User: An arginine on a helix of my target, a phage tail assembly protein from Gammaproteobacteria, meets both chains of an antibody Fv. What surrounds it?

Target: MSKENVVTLEKPIKRGEQEITEVTLIKPTAGTLRGVGLAAVASSEVDALIKVLPRMTAPNLTEQEIATLELPDFVALAGKVVGFLSPSSVQ

Starting Fv: VH: QVQLQQWGAGLLKPSETLSLTCAVYGGSLSGYYWSWIRQPPGKGLEWIGEIDKDGHVFYNPSLKSRVTMSVDTSKNQFSLKVSSVTAADTAVYFCARALSFQPSIDVWGKGTTVTVSS VL: QSVLTQPPSASGTPGQRVSISCSGSSSNIGIDYVWWYQQLPGTAPKLLIFDNNQRPSGVPDRFSGSKSGTSASLAISGLRSEDEADYYCAARDYSLDSGVFGTGTKVTVL

Here is the predicted structure of the unmutated complex.
């Protein structure tokens, strides 16, 4: 429950002497998606996710870090992003 | 390593347009955000905005109506324009590289002093 | 007021420890990382601390950063005269959708 928006990376991201092992996804607004197509995000297009994820991750991941994630970790992050687009209680 | 060189007119009259350019050496525009920051005399730093290599811009809401940024990938340069300047726009203007989205700056230009006469 | 608030000044004698606070909110420091910049007189700022507490290559270990809740702190141990500068915290503010700098702290070495 309290960890719903946290992804634990299977392969930590190295930053200097420290590693990022957990990434929190911040619920986006329409402004978060500026310059990126909503349909492209909804369909998990890789280039769209590389642009959006820096805007909605804590710690603030770089495009290069996201582009070099192993696929299981990238897919885990993508799943959280797409999950925010679901009209859960809005029907 | 990456170095930033910036230039532009340093003395303006009110109502003119400030125009600054920053060239990137030793690296590519791709994969980073490119920022402008200003510092009025004796005051703190103010983030103006940033642009990516594809021309997507993000501006400080307080300045948004007067600011335009652009990128020229063929020259490896990015630029700032501030329209309708007043004395309040007098500042040192810095270009910068940001590692990620707002405001993870790791490389700063040396600054350009811009003075708006009254 | 300002999104990230710092004391306007701090001072110490050589060898002392000086700490600089940076007060923010749940829309910035409370959910994301804090960066610190040092600006020596007449120069451009330079990166001092990234990701709350990490030092780039070339930054002495007498500089350290920390974060707790919605506040961050920069500490300078073993204060030296060359540390006399302005110091700024920085963060992303998710409510403003903007980068923000702290109000700045002038450190004076007495």
């Amino acid at each position: 429950m309290s960890k719903e928006n946290v992804v634990t990376l299977e392969k930590p991201i190295k930053r200097g002497e420290q590693e990022i092992t957990e990434v929190t996804l911040i619920k986006p607004t329409a402004g978060t998606l500026r310059g990126v197509g909503l349909a492209a995000v909804a369909s998990s297009e890789v280039d769209a996710l590389i642009k959006v994820l820096p805007r909605m991750t804590a710690p603030n991941l770089t495009e290069q870090e996201i582009a070099t994630l192993e696929l299981p970790d990238f897919v885990a992050l993508a799943g959280k992003v797409v999950g925010f687009l679901s009209p859960s209680s809005v029907q | 390593q990456v170095q930033l060189q910036q230039w532009g007119a340093g003395l303006l009259k009110p109502s003119e347009t400030l125009s600054l350019t920053c060239a990137v050496y030793g690296g590519s525009l791709s994969g980073y955000y490119w920022s402008w920051i200003r510092q009025p005399p004796g005051k703190g730093l103010e983030w103006i905005g940033e642009i990516d290599k594809d021309g997507h811009v993000f501006y400080n809401p307080s300045l948004k109506s007067r600011v335009t940024m652009s990128v020229d990938t063929s020259k490896n340069q990015f630029s700032l324009k501030v329209s309708s300047v007043t004395a309040a726009d007098t500042a040192v203007y810095f270009c910068a590289r940001a590692l990620s989205f707002q405001p993870s700056i790791d490389v700063w230009g040396k600054g350009t002093t811009v003075t708006v006469s009254s | 007021q300002s999104v990230l608030t710092q004391p306007p000044s701090a001072s110490g004698t050589p060898g002392q420890r000086v700490s600089i606070s940076c007060s923010g909110s749940s829309s910035n420091i409370g959910i994301d990382y804090v960066w610190w910049y040092q600006q020596l007189p007449g120069t451009a700022p330079k990166l001092l601390i990234f990701d709350n507490n990490q030092r780039p290559s070339g930054v002495p270990d007498r500089f350290s950063g920390s974060k707790s809740g919605t506040s961050a702190s920069l500490a300078i141990s073993g204060l030296r005269s060359e540390d006399e500068a302005d110091y700024y915290c920085a963060a992303r503010d998710y409510s403003l959708d903007s980068g923000v700098f702290g109000t700045g702290t002038k450190v004076t070495v007495l």

Advisor: That is R55. Numbering is sequential along each chain, with H: and L: marking the heavy and light chains and target residues left unprefixed. All structures and changes in binding here are computed predictions, unconfirmed by measurement.

H:F58 and H:F101 rest against R55, and L:R92 hydrogen-bonds to its backbone. Other basic target residues form salt bridges: K51 with H:D52 and H:D54, R15 with L:D51, and R34 with L:D97. H:S100 lies along the loop from N60 to T62.

User: What does H:V57A do?

Advisor: It ranks higher and becomes the reference, the design that further mutations build on and are compared with. In CDR-H2, valine has no steady partner, whereas alanine's backbone hydrogen-bonds to R34, and H:D52 adds a salt bridge to R55. The smaller side chain may let the loop settle differently.

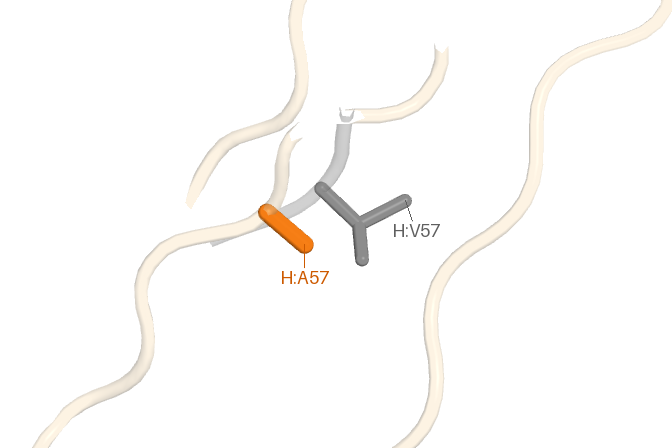
H:V57A is shown with the old side chain gray and the new one orange, and no target residue (blue in other close-ups) near enough to draw. Throughout, dashed lines are the polar contacts of just the one model drawn; some don't hold up in repeat predictions, and the text doesn't count them.

User: And adding H:H56D?

Advisor: That comes out ahead in the prediction, so the reference now carries H:H56D+H:V57A. Histidine leans on G35, while aspartate pairs with K51, joining the CDR-H2 acids around that lysine. Charge complementarity probably explains the gain.

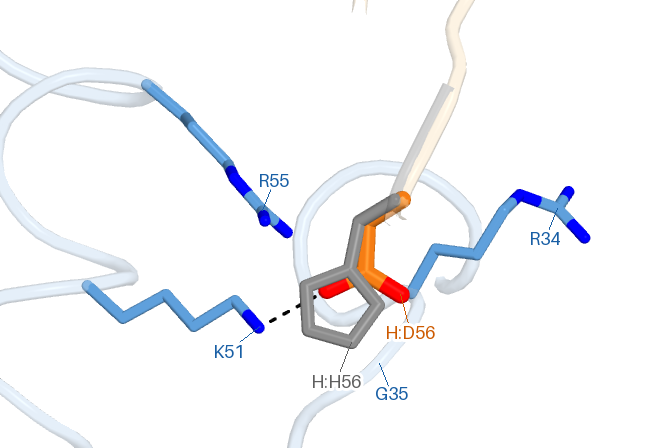
H:H56D is shown with target R34, G35, K51 and R55.

User: How does H:S100D fare in CDR-H3?

Advisor: It ranks far lower. Serine fits against N60 and T62 and hydrogen-bonds to the L61 backbone. Aspartate keeps N60 and gains a salt bridge to R15, which apparently cannot replace the hydroxyl's fit to this loop.

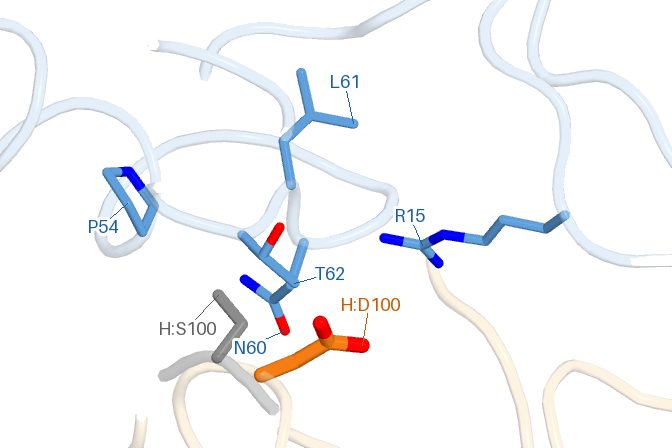
H:S100D is shown with target R15, N60, L61 and T62.

User: What about H:D56E?

Advisor: By the model, it is less likely to bind. The charge is unchanged, but the longer glutamate lies against R34 and G35 and pairs with R34 instead of K51. H:D52 and H:Y33 also lose their bonds to R55. Reach seems to matter alongside charge.

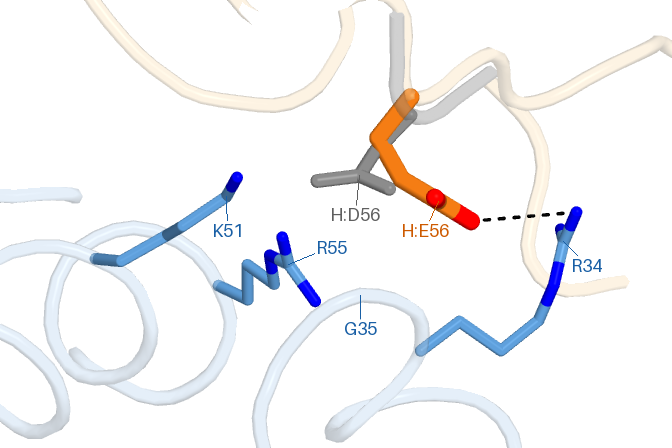
H:D56E is shown with target R34, G35, K51 and R55.

User: And L:R92Q in CDR-L3?

Advisor: It ranks about level, so the reference stays. Arginine's hydrogen bond to the R55 backbone gives way to glancing contact with R55 and N60, and H:F101 loses its backbone bond to N60. Neither bond appears decisive.

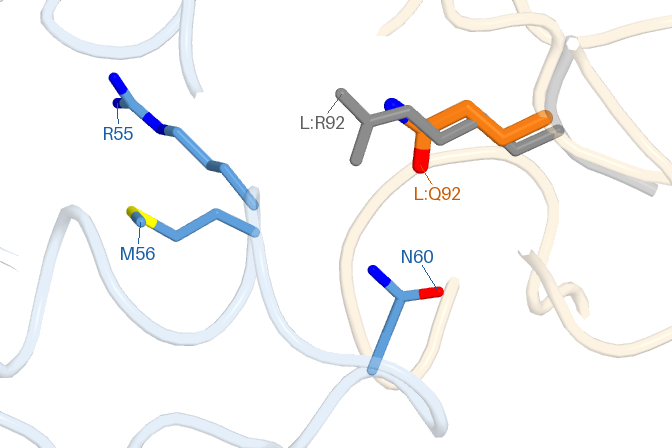
L:R92Q is shown with target R55, M56 and N60.

User: What happens with H:D56Q?

Advisor: The design comes out behind in the prediction. Glutamine rests on R34 and G35 and hydrogen-bonds to the G35 backbone, but a neutral amide cannot form the K51 salt bridge. Histidine and glutamate miss that pairing too, suggesting why aspartate leads.

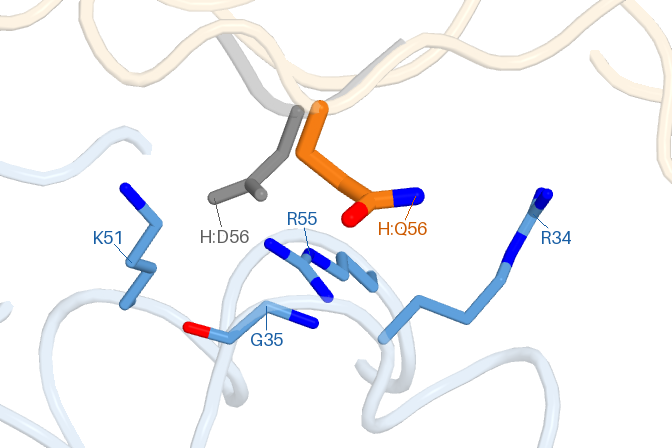
H:D56Q is shown with target R34, G35, K51 and R55.

User: How about H:F101D?

Advisor: It ranks lower. Like phenylalanine, aspartate at this CDR-H3 position touches R55 and bonds through its backbone to N60, and it adds a salt bridge to R34. However, H:F58 comes off R55. Broad aromatic faces may suit that arginine better.

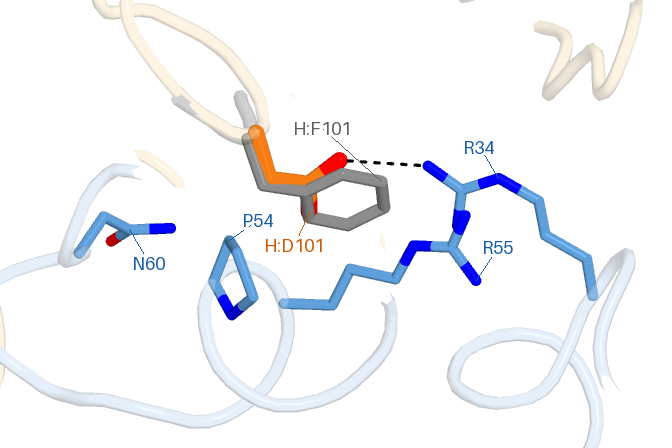
H:F101D is shown with target R34, P54, R55 and N60.

User: And H:D52A?

Advisor: It is far less likely to bind, by the model. Aspartate bridges both K51 and R55 from CDR-H2, while alanine holds neither. H:D56 picks up R55, but that seems a poor substitute for one acid serving two basic residues.

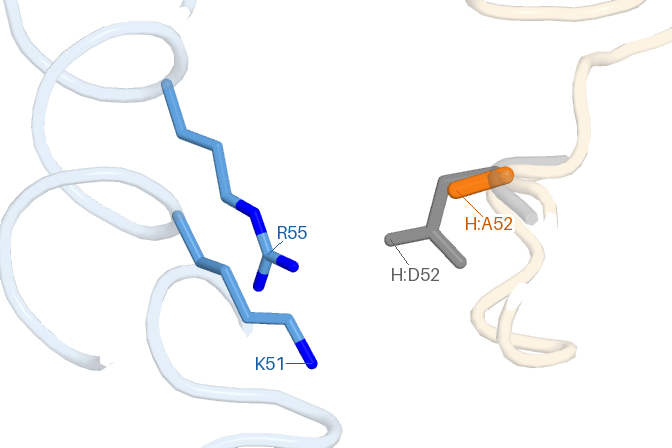
H:D52A is shown with target K51 and R55.

User: Where does H:L99D land?

Advisor: It ranks lower. Both side chains only graze T62, so direct contacts do not explain the result. Neighboring H:S100 loses its bond to L61, which may reflect a shift in CDR-H3.

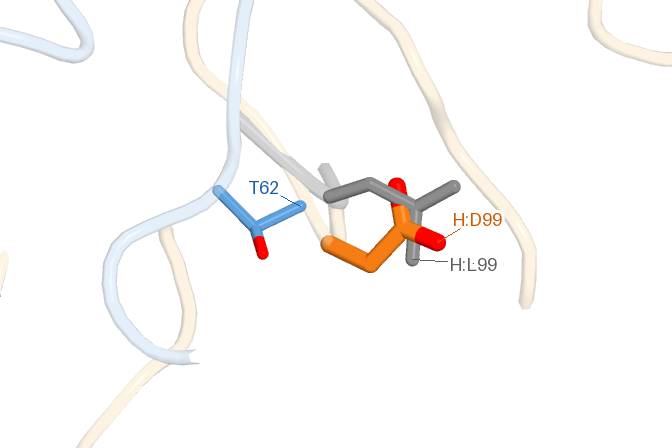
H:L99D is shown with target T62.

User: What does L:Y94Q change?

Advisor: The prediction is about even, and the mutation is not carried forward. This CDR-L3 position trades tyrosine's packing against I26 for a hydrogen bond to the K27 backbone, perhaps an exchange of similar worth.

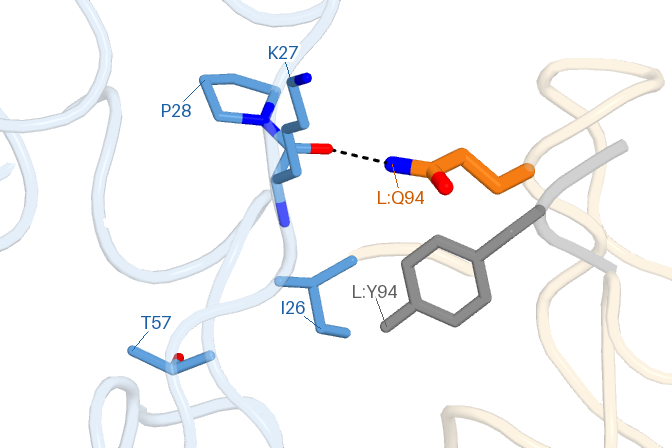
L:Y94Q is shown with target I26, K27, P28 and T57.

User: And H:S100G?

Advisor: It comes out far behind in the prediction. Glycine merely brushes N60, giving up serine's L61 hydrogen bond and T62 contact. Losing the side chain may also loosen CDR-H3.

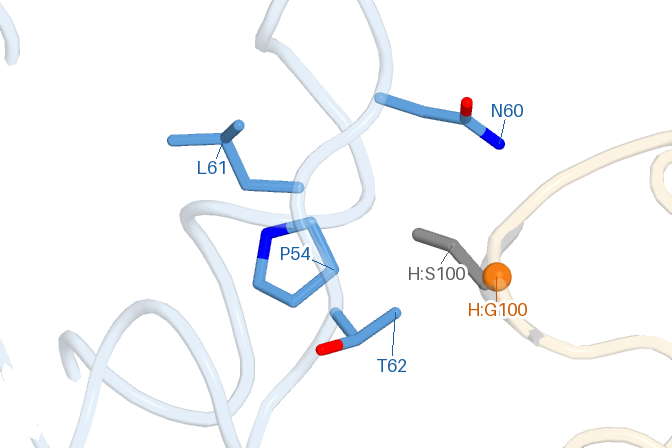
H:S100G is shown with target P54, N60, L61 and T62.

User: How does H:D52E compare?

Advisor: It ranks lower. Glutamate keeps the R55 salt bridge but loses K51 and brings its charge near the target's acidic E63. The extra methylene probably misplaces the carboxylate.

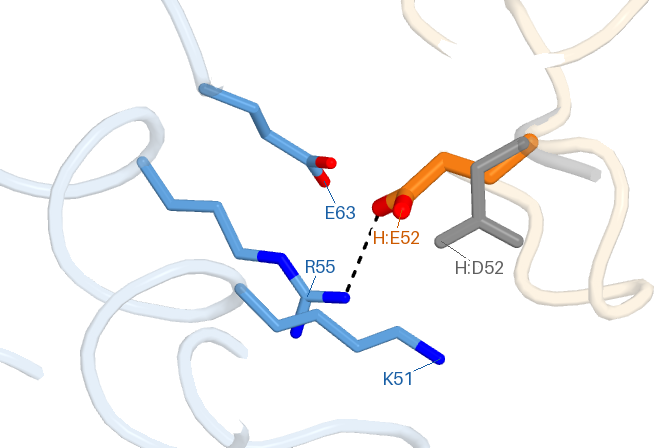
H:D52E is shown with target K51, R55 and E63.

User: What about H:F58H?

Advisor: The model makes it less likely to bind. Phenylalanine in CDR-H2 lies against R34 and R55, whereas the smaller, more polar histidine only skims them and G31. R55 also loses its bonds to H:Y33 and H:D52, so the phenyl ring may help position it.

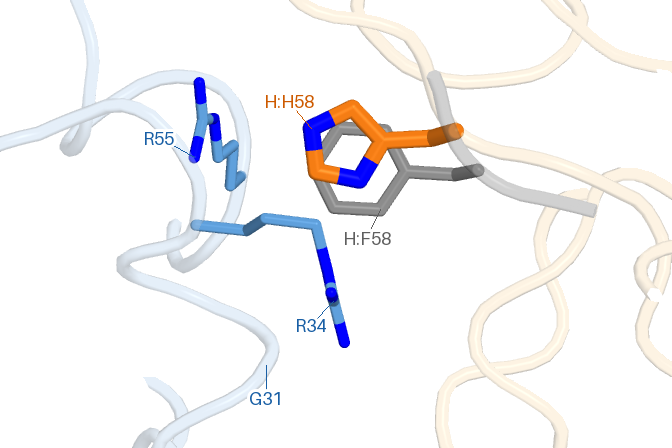
H:F58H is shown with target G31, R34 and R55.

User: And H:S100N?

Advisor: This design ranks lower. Asparagine stays against N60 but lacks serine's contacts with L61 and T62, as aspartate and glycine do. A small hydroxyl appears to fit this stretch of backbone best.

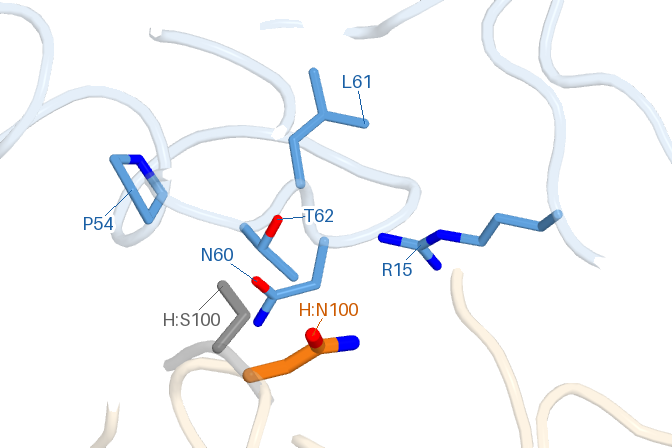
H:S100N is shown with target R15, N60, L61 and T62.

User: What does H:G31Y do in CDR-H1?

Advisor: It comes out behind in the prediction. Glycine scarcely reaches E63, while tyrosine packs against E63 and Q64. H:Y33 loses its bond to R55 and L:Y33 its contact with A58, so the added bulk may disturb the fit elsewhere.

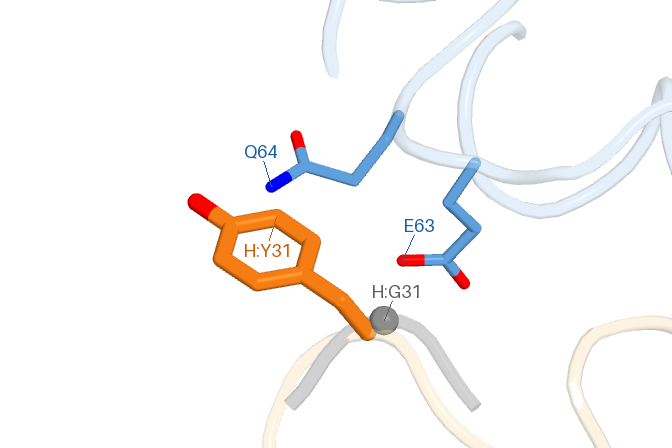
H:G31Y is shown with target E63 and Q64.

User: And L:D51G in CDR-L2?

Advisor: It ranks far lower. The salt bridge to R15 disappears, and glycine makes no lasting contact in its place. That charge pair is probably a main anchor for the light chain.

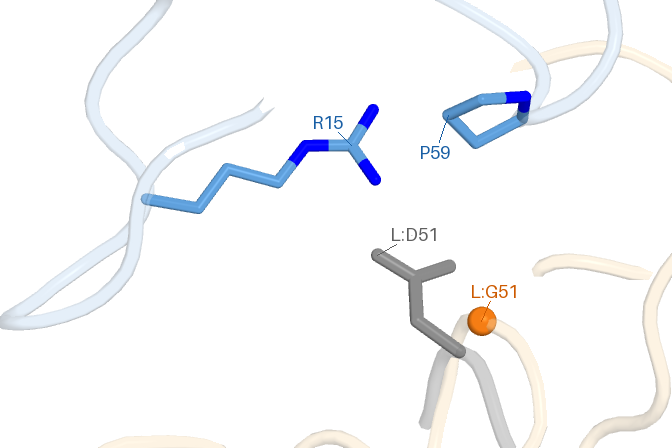
L:D51G is shown with target R15 and P59.

User: How does L:Y94V fare?

Advisor: It is more likely to bind, by the model, and becomes the reference. Valine has only faint contact with I26, where tyrosine packs, but L:R92 gains a hydrogen bond to the T57 backbone. A compact side chain may let CDR-L3 sit better.

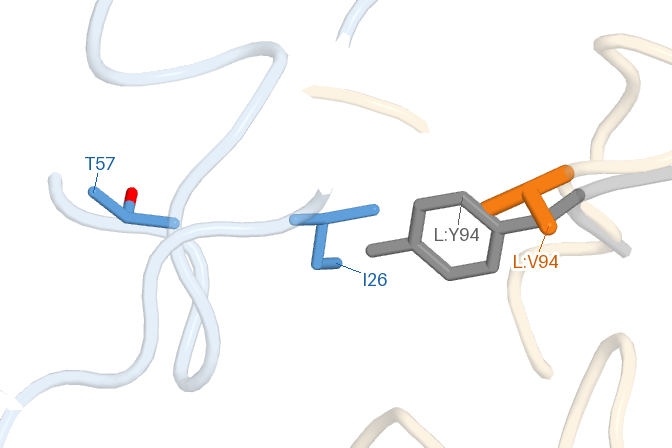
L:Y94V is shown with target I26 and T57.

User: Which design leads overall?

Advisor: H:H56D+H:V57A+L:Y94V ranks far higher than the start, and its interface is predicted with confidence.

Its sequence: VH: QVQLQQWGAGLLKPSETLSLTCAVYGGSLSGYYWSWIRQPPGKGLEWIGEIDKDGDAFYNPSLKSRVTMSVDTSKNQFSLKVSSVTAADTAVYFCARALSFQPSIDVWGKGTTVTVSS VL: QSVLTQPPSASGTPGQRVSISCSGSSSNIGIDYVWWYQQLPGTAPKLLIFDNNQRPSGVPDRFSGSKSGTSASLAISGLRSEDEADYYCAARDVSLDSGVFGTGTKVTVL

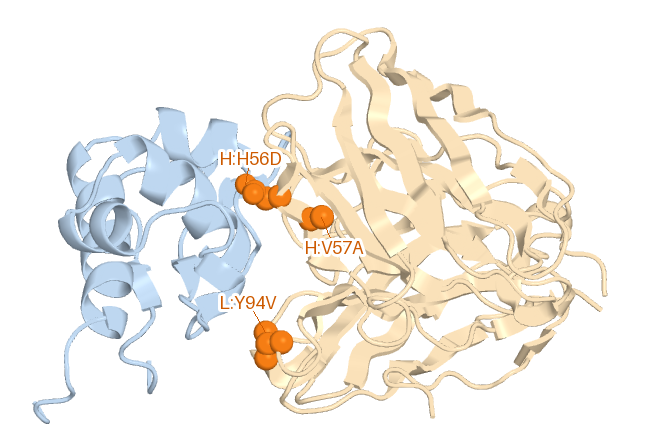
The whole complex is shown with the target pale blue, the binder pale orange and the side chains of H:H56D+H:V57A+L:Y94V as orange spheres.

User: What does this target want from a binder?

Advisor: The predictions favor short acids placed precisely against its basic residues: H:D52 between K51 and R55, H:D56 beside H:D54 at K51, and L:D51 at R15. They also favor phenylalanines at H:58 and H:101 against R55, and serine at H:100 for the loop from N60 to T62. Compact residues do well at H:57 (alanine) and L:94 (valine), while L:92 tolerates glutamine, at least alongside L:Y94.

They disfavor lengthening the acids at H:52 and H:56, removing the charge there or at L:51, and placing tyrosine at H:31. Aspartate at H:99, H:100 or H:101 also ranks lower, even where it forms a new salt bridge, so an added acid seems to help only where it preserves the surrounding fit.